# Designing a minibinder against an Mrr-like N-terminal domain

The starting design is an 83-residue, mostly helical minibinder, and its target is a bacterial restriction system protein Mrr-like N-terminal domain-containing protein.

Starting design: HVINYSEAEFDEQPELYDEFEKYSNKTLDYIEKGKLKKALKYAKKAVKVRKKLAKFPIMKGQGKDMINDLKAQIIEKAKELAQ

Target: MSKPDQIEVENVNHPDRRHNVDATKYQAVRKTLLEILPAKSPGLTQKQVQEQIKAKLPDELFPGGAKSGWWAKTVQLDLEAKSIIVRERTTPLRWYRS

In silico complex, binder last:
């Protein structure tokens, strides 16, 4: 009788709502996002985040990088809600670490 | 206030998002090439996938900012080509 480990995430676009997601995948993606994002402007575009995160995520959790885009975006929204990363309102949009 | 997803819903969302990324990346590739009719074609496909993703509360609003960003990039490229 066991429950899968989960973590509660926020979404900066909907701050009144929280969601439970798999903690193991969340933590792997969070670690990788914080490694790849610059500490200052200019940030990375979503495509650059997508490309760089696929190259670094554990293959056993994301074989061939499959399904990682949803996780990257989900963790980005959580970290934005917590002011750990910042969205730049450029064209294209960019993100960096606070 | 906390929403839980079934295992099937957890698999469905990332698969749809991979499809959304595919069409978004094709849109960006065609923008870079200056092929704006093809960029619009794939942007419309990305919009369709975003609508499917929007049924999931965690994805609501998320894809909208990405679609708006694609549109802004198409507009900027069109201005450049019209110079």
């Amino acid at each position: 009788m066991s429950k899968p480990d989960q973590i509660e995430v926020e979404n900066v676009n909907h701050p009144d709502r929280r969601h439970n997601v798999d903690a193991t995948k969340y933590q792997a993606v969070r670690k990788t996002l914080l490694e790849i994002l610059p500490a200052k402007s200019p940030g990375l575009t979503q495509k650059q985040v997508q490309e760089q995160i696929k190259a670094k995520l554990p293959d056993e959790l994301f074989p061939g990088g499959a399904k990682s885009g949803w996780w990257a975006k989900t963790v980005q929204l959580d970290l934005e809600a917590k002011s750990i990363i910042v969205r730049e309102r450029t064209t294209p949009l960019r993100w960096y670490r606070s | 206030h906390v929403i839980n997803y079934s295992e099937a819903e957890f698999d469905e969302q990332p698969e749809l998002y991979d499809e959304f990324e595919k069409y978004s990346n094709k849109t960006l590739d065609y923008i870079e090439k200056g092929k704006l009719k093809k960029a619009l074609k794939y942007a419309k496909k990305a919009v369709k996938v975003r609508k499917k993703l929007a049924k999931f509360p965690i994805m609501k609003g998320q894809g909208k900012d990405m679609i708006n960003d694609l549109k802004a990039q198409i507009i900027e490229k069109a201005k450049e080509l019209a110079q």

The binder's opening strand pairs with the target strand at R18 to N20. Its first helix lies across target W70, K67, Q50 and K47, a loop reaches target N11 and H14, and its third helix meets target K73, R87 and the T91 to L93 loop.

All structures and outcomes here are computed, and none is measured. Each mutant is built on, and compared with, the working design, the best one so far. Swaps always refer to the binder.

## 1. D69W

What happens with tryptophan at this third-helix position?

Prediction: D69W is a predicted loss. Aspartate rests against target P92 and L93 and hydrogen-bonds to the L93 backbone. Tryptophan lies on target T91 and P92 and gives up that bond, suggesting that a bulky ring suits this loop poorly. The start remains the working design.

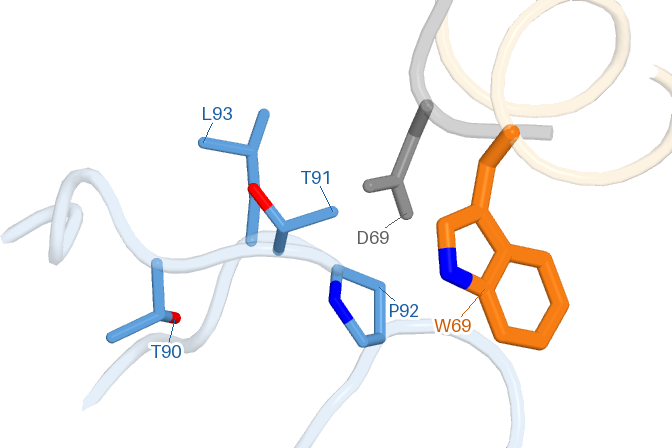
D69W near target T90, T91, P92 and L93, with the old side chain gray, the new one orange and target residues blue. Each close-up shows one of several predicted models, with close polar atoms joined by dashes; the discussion ignores those that don't recur across predictions.

## 2. H1Q and S24Y

How do swaps at the N-terminus and in the first helix fare together?

Prediction: The pair is predicted to be helpful and is carried forward. Position 1 only grazes the target either way. S24 has no stable partner, whereas tyrosine reaches target Q46. The pose shifts, and binder E7 picks up target K67, K25 and W71. The added aromatic surface is a plausible cause, though neither swap is isolated.

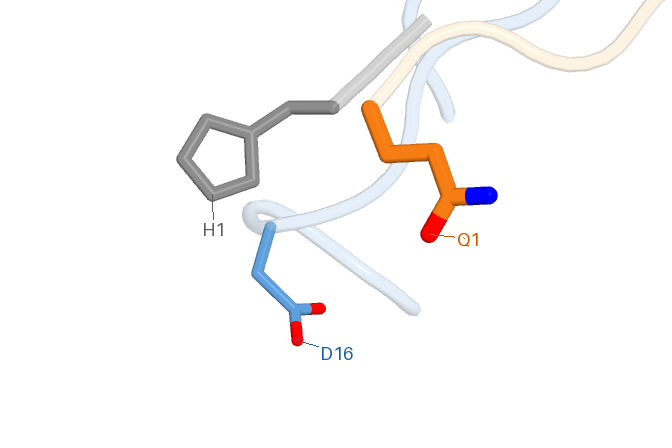
H1Q near target D16.

## 3. M59F

What does an aromatic ring do in the binder's loop?

Prediction: M59F is predicted to be harmful and is dropped. Methionine just brushes target W70, while phenylalanine packs against it, so the local contacts do not explain the result. Elsewhere, the binder loses contacts with target T91 and R94, which may outweigh the ring's contribution.

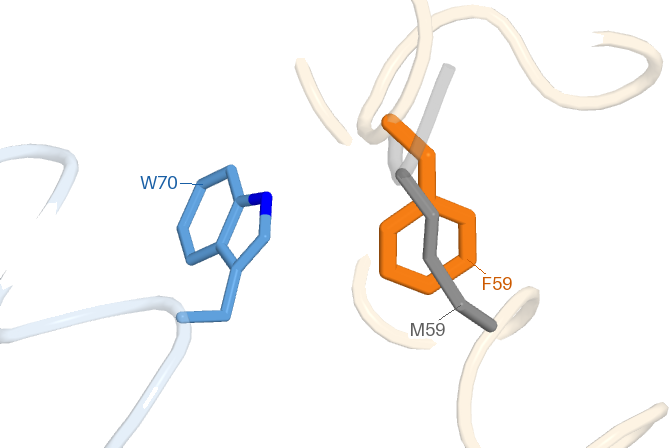
M59F beside target W70.

## 4. E21S and D29W

What follows from replacing two first-helix acids with serine and tryptophan?

Prediction: A large predicted loss rules this mutant out. E21 lies against target Q50, and D29 forms a salt bridge with target K47. Neither replacement finds a lasting partner, and the pose moves. Serine probably lacks the reach and tryptophan lacks the charge, but their effects cannot be separated.

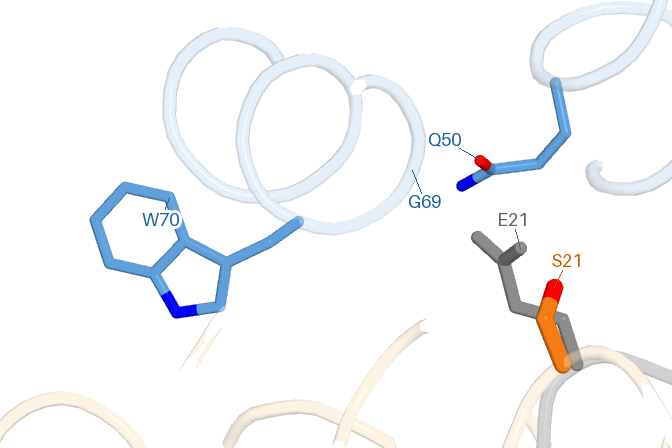
E21S with target Q50, G69 and W70.

## 5. E21V and E32L

How does the first helix respond to two hydrophobic swaps?

Prediction: The result is a large predicted loss, and neither swap is kept. Valine only skims target Q50 and G69. Leucine gives up E32's packing on target P92 and its salt bridge with target R94. The binder shifts, and these polar partners seem poorly served by hydrocarbon side chains.

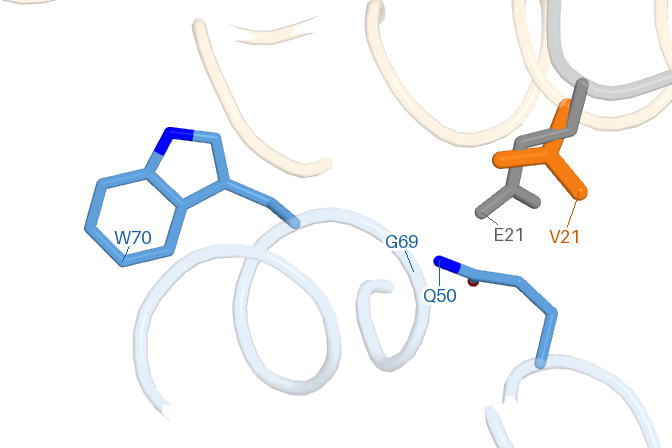
E21V with target Q50, G69 and W70.

## 6. Q1V and E32Q

What comes of an N-terminal valine and an amide at position 32?

Prediction: The combination is predicted to be harmful and is set aside. V1 gains a backbone hydrogen bond with target R18, but Q32 loses target P92 and R94 as the pose changes. Glutamine keeps glutamate's size without its charge, so the missing salt bridge may contribute.

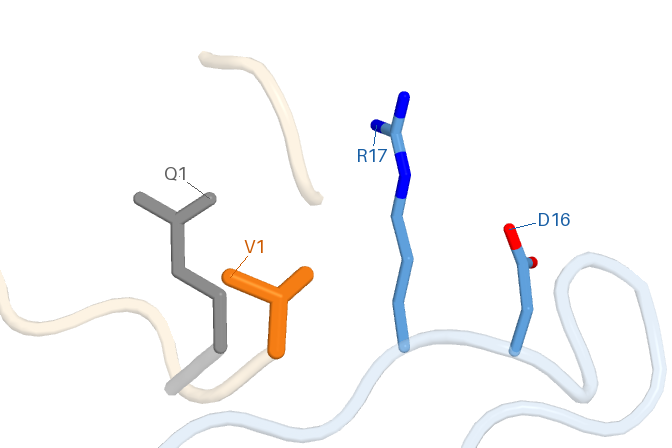
Q1V near target D16 and R17.

## 7. D11E

What is the effect of lengthening a first-helix acid by one carbon?

Prediction: D11E brings a large predicted loss and is discarded. D11 hardly reaches target K67, whereas E11 forms a salt bridge with it. Meanwhile, binder E7 loses its bridge to that lysine, and contacts with target T91 and R94 disappear. The new bridge may simply displace an old one, although that hardly explains so large a drop.

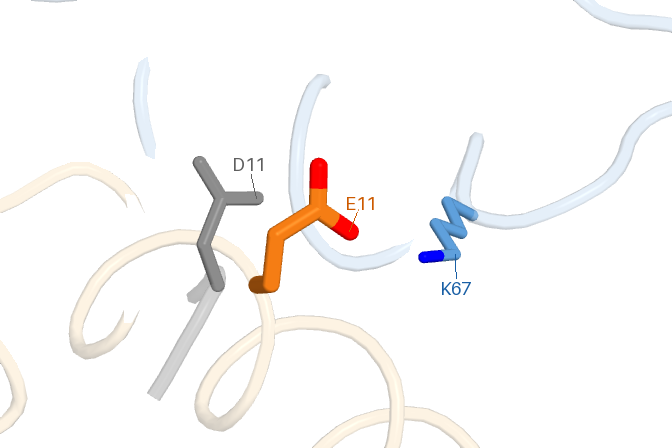
D11E near target K67, with the old binder overlaid on the new pose.

## 8. E7P and E32D

How do proline and a shorter acid fare at opposite ends of the first helix?

Prediction: They are predicted to be very harmful, so the working design stands. E7 forms salt bridges with target K25 and K67 and hydrogen-bonds to target W71, while proline only meets target Q6. D32 trades target R94 and P92 for K47. The pose shifts and the strand pairing frays, so retaining a charge at 32 does not rescue this mutant.

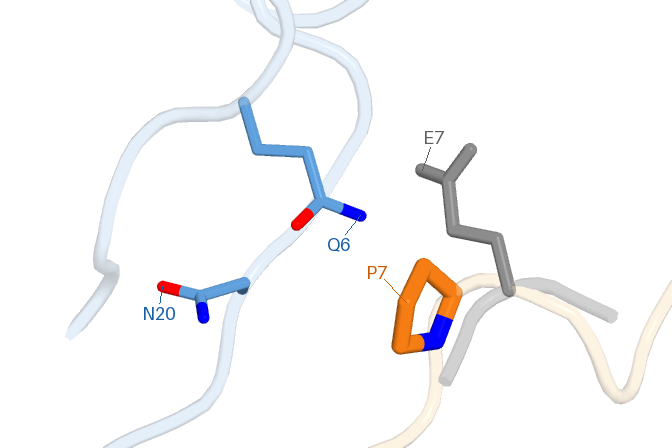
E7P near target Q6 and N20, with the old binder overlaid on the new pose.

## 9. E7A and I58F

What about alanine in the first helix with phenylalanine in the loop?

Prediction: This pair is a large predicted loss and goes no further. Alanine touches target V21 but cannot replace E7's polar bonds. F58 lies against target H19 and W70, yet lacks the backbone hydrogen bond that I58 makes to W70. Either change could be responsible.

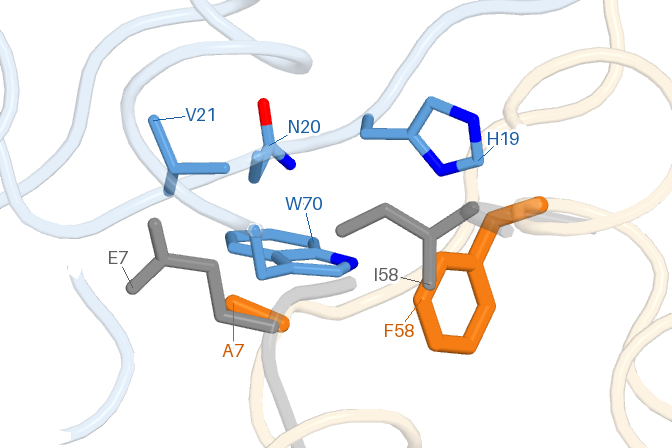
E7A and I58F with target H19, N20, V21 and W70, the old binder overlaid on the new pose.

## 10. I31V and D69T

What do valine in the first helix and threonine in the third do?

Prediction: Together they are predicted to be very harmful, and both are dropped. The shorter V31 no longer reaches target T91. In the working design's current pose, D69 forms a salt bridge with target R87 and touches L93, whereas threonine meets only P92. The binder shifts, perhaps because both helices loosen their hold on this loop.

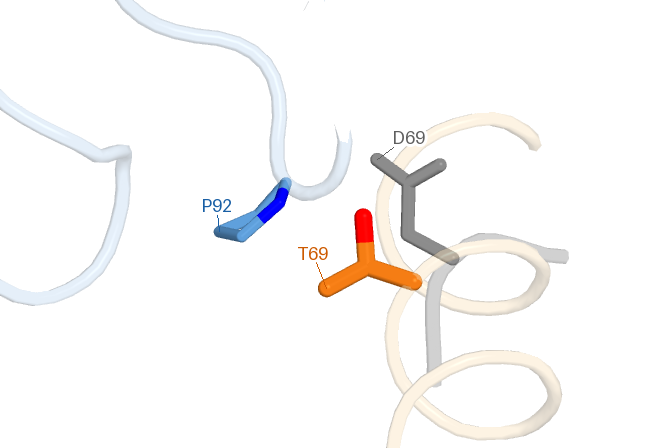
D69T near target P92, with the old binder overlaid on the new pose.

## 11. I3T and E7V

How does the binder take threonine in its strand and valine in its first helix?

Prediction: A large predicted loss leaves the working design in place. I3 makes backbone hydrogen bonds with target R18 and N20, but T3 has no persistent contact in the shifted pose. V7 exchanges glutamate's polar bonds for packing on target V21. Two neighboring attachments go at once, so neither can take all the blame.

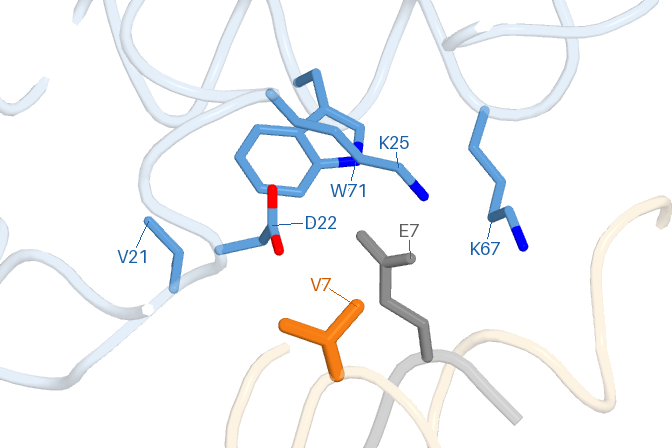
E7V with target V21, D22, K25, K67 and W71.

## 12. P14M

What happens when methionine replaces a first-helix proline?

Prediction: P14M is a predicted gain, and this mutant becomes the working design. Proline has no stable contact here, while methionine nestles against target K67, W70 and W71. Its flexible, nonpolar chain probably suits the tryptophan rings and the lysine's hydrocarbon stem, and it may also favor the helix. The pose shifts and E7 loses its contacts, so those are evidently not essential in every pose.

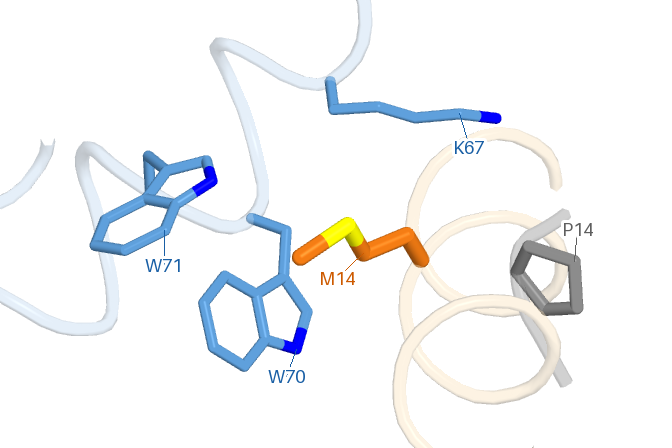
P14M with target K67, W70 and W71, the old binder overlaid on the new pose.

## 13. D69S and E76I

How does the third helix handle serine and isoleucine in place of two acids?

Prediction: The swaps are predicted to be harmless but bring no advantage, and are not kept. Serine still touches target L93, without aspartate's hydrogen bond to its backbone or contact with P92. Isoleucine meets target T91, as glutamate does. That hydrogen bond therefore looks dispensable, at least alongside I76.

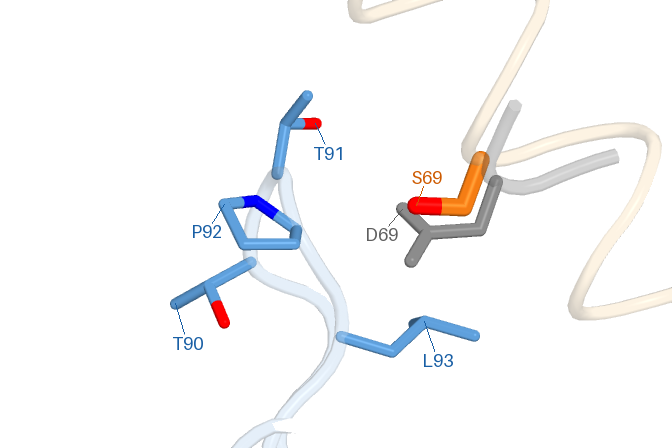
D69S near target T90, T91, P92 and L93.

## 14. Q1H and M14P

What if positions 1 and 14 return to their starting residues?

Prediction: The reversal is a predicted loss, so Q1 and M14 stay. Histidine keeps glutamine's backbone bond with target R18. Proline abandons the packing on target K67, W70 and W71, and E7's salt bridges return as the pose shifts. Given mutant 12, losing methionine is the likelier cause.

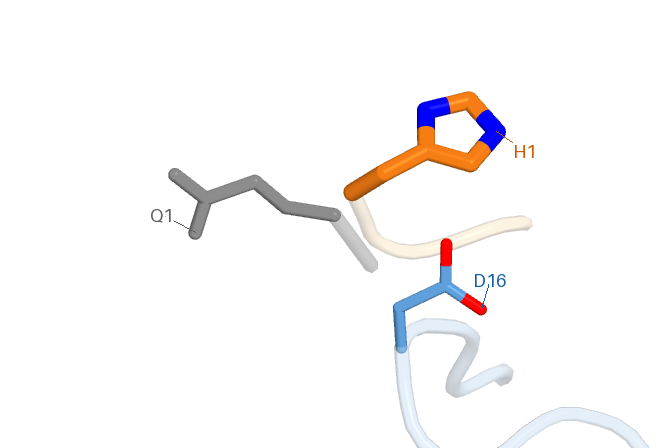
Q1H near target D16.

## 15. V2S and N4F

What happens when polar and nonpolar character trade places around the binder's strand?

Prediction: The outcome is essentially unchanged, and the pair is not adopted. V2 sits against target E8, R18 and H19, whereas serine hydrogen-bonds to target E8 and N20. Phenylalanine replaces N4's hydrogen bond to target N20 with packing. These positions may be tolerant, or the effects may cancel.

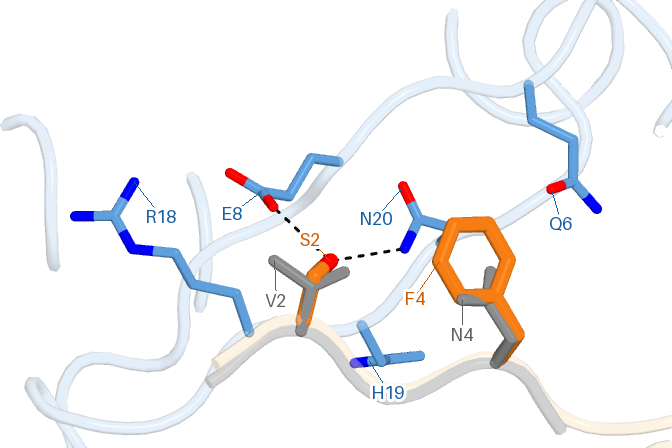
V2S and N4F with target Q6, E8, R18, H19 and N20.

## 16. F10R and M66D

How do charges fare in place of hydrophobic residues in the first and third helices?

Prediction: This mutant is a predicted gain and takes over as the working design. F10 rests on target H19, V21 and W70. Arginine keeps the W70 contact and adds hydrogen bonds to target H19 and the N20 backbone. M66 lies against target Q46 and K73, while aspartate forms a salt bridge with K73. Both plausibly match polar partners better, but neither is tested alone.

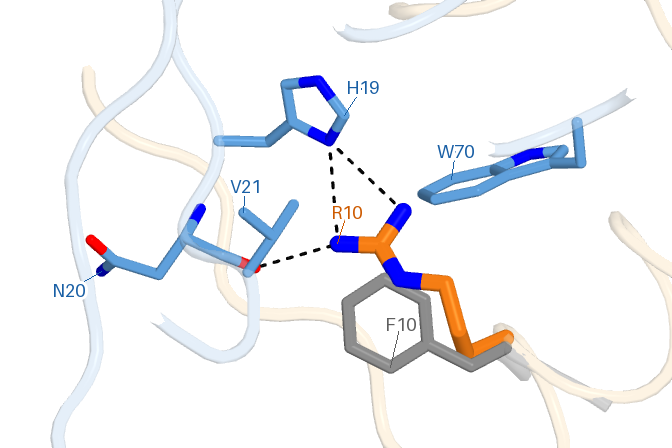
F10R with target H19, N20, V21 and W70.

## 17. I3T and Q73N

What results from threonine in the strand and a shorter amide in the third helix?

Prediction: The pair is predicted to be very harmful and is rejected. T3 retains the backbone bonds with target R18 and N20, and N73 still touches target P92, so the local contacts offer no explanation. Elsewhere, backbone bonds to target H14, D16 and R17 vanish. Both mutants containing I3T fare badly, hinting that isoleucine helps position the strand and nearby loop.

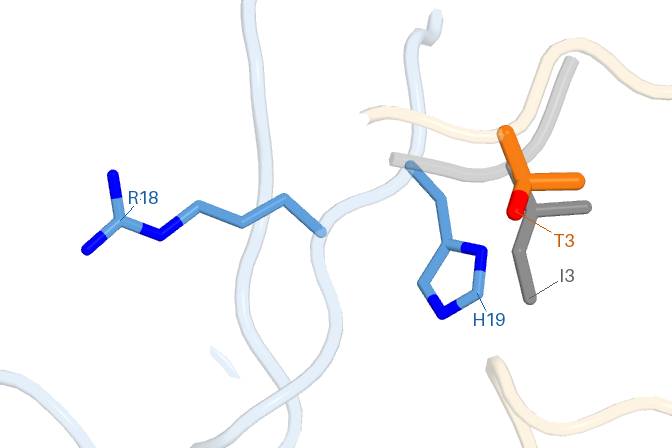
I3T near target R18 and H19.

## The overall best design

Mutant 16 is the best, carrying H1Q, F10R, P14M, S24Y and M66D. It is a large predicted gain over the start, with a confidently modelled interface.

Final design: QVINYSEAERDEQMELYDEFEKYYNKTLDYIEKGKLKKALKYAKKAVKVRKKLAKFPIMKGQGKDDINDLKAQIIEKAKELAQ

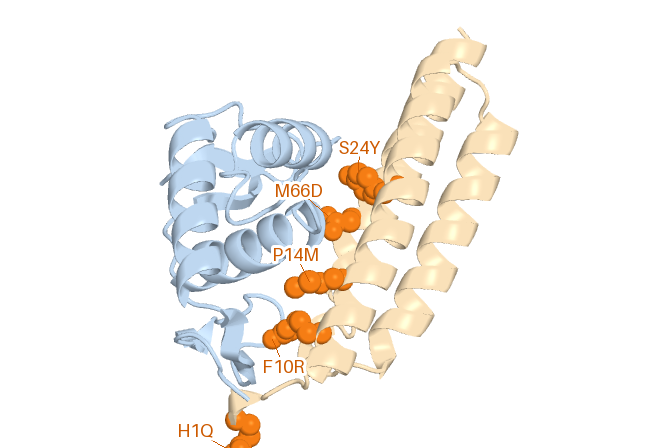
The final complex, with the target pale blue, the binder pale orange and side chains that differ from the start as orange spheres.

## What this target wants from a binder

The predictions favor a binder strand whose backbone pairs with target D16, R18 and N20, with isoleucine at position 3. The binder loop at 57 to 60 adds backbone bonds to target N11, H14 and R17.

Around target W70, they favor a flexible hydrophobic side chain at binder position 14, the only gain traced to a single swap. Binder Y17 packs alongside, and R10 combines packing with hydrogen bonding. Further along, binder Y24 covers target Q46, while polar E21 and N25 meet target Q50.

The target's basic residues are matched by binder acids: D18 with K67, D29 with K47, D65 with R87 and R89, and D66 with K73. Near target P92 and L93, the models accept aspartate at binder position 69, or serine when paired with E76I.

The predictions disfavor tryptophan at 69, phenylalanine at 59, glutamate at 11 and proline at 14. Mutants that replace I3, E7, E21 or E32 also lose, though always with a second swap present. A new local contact is a poor guide by itself, since it can come at the expense of others across the interface.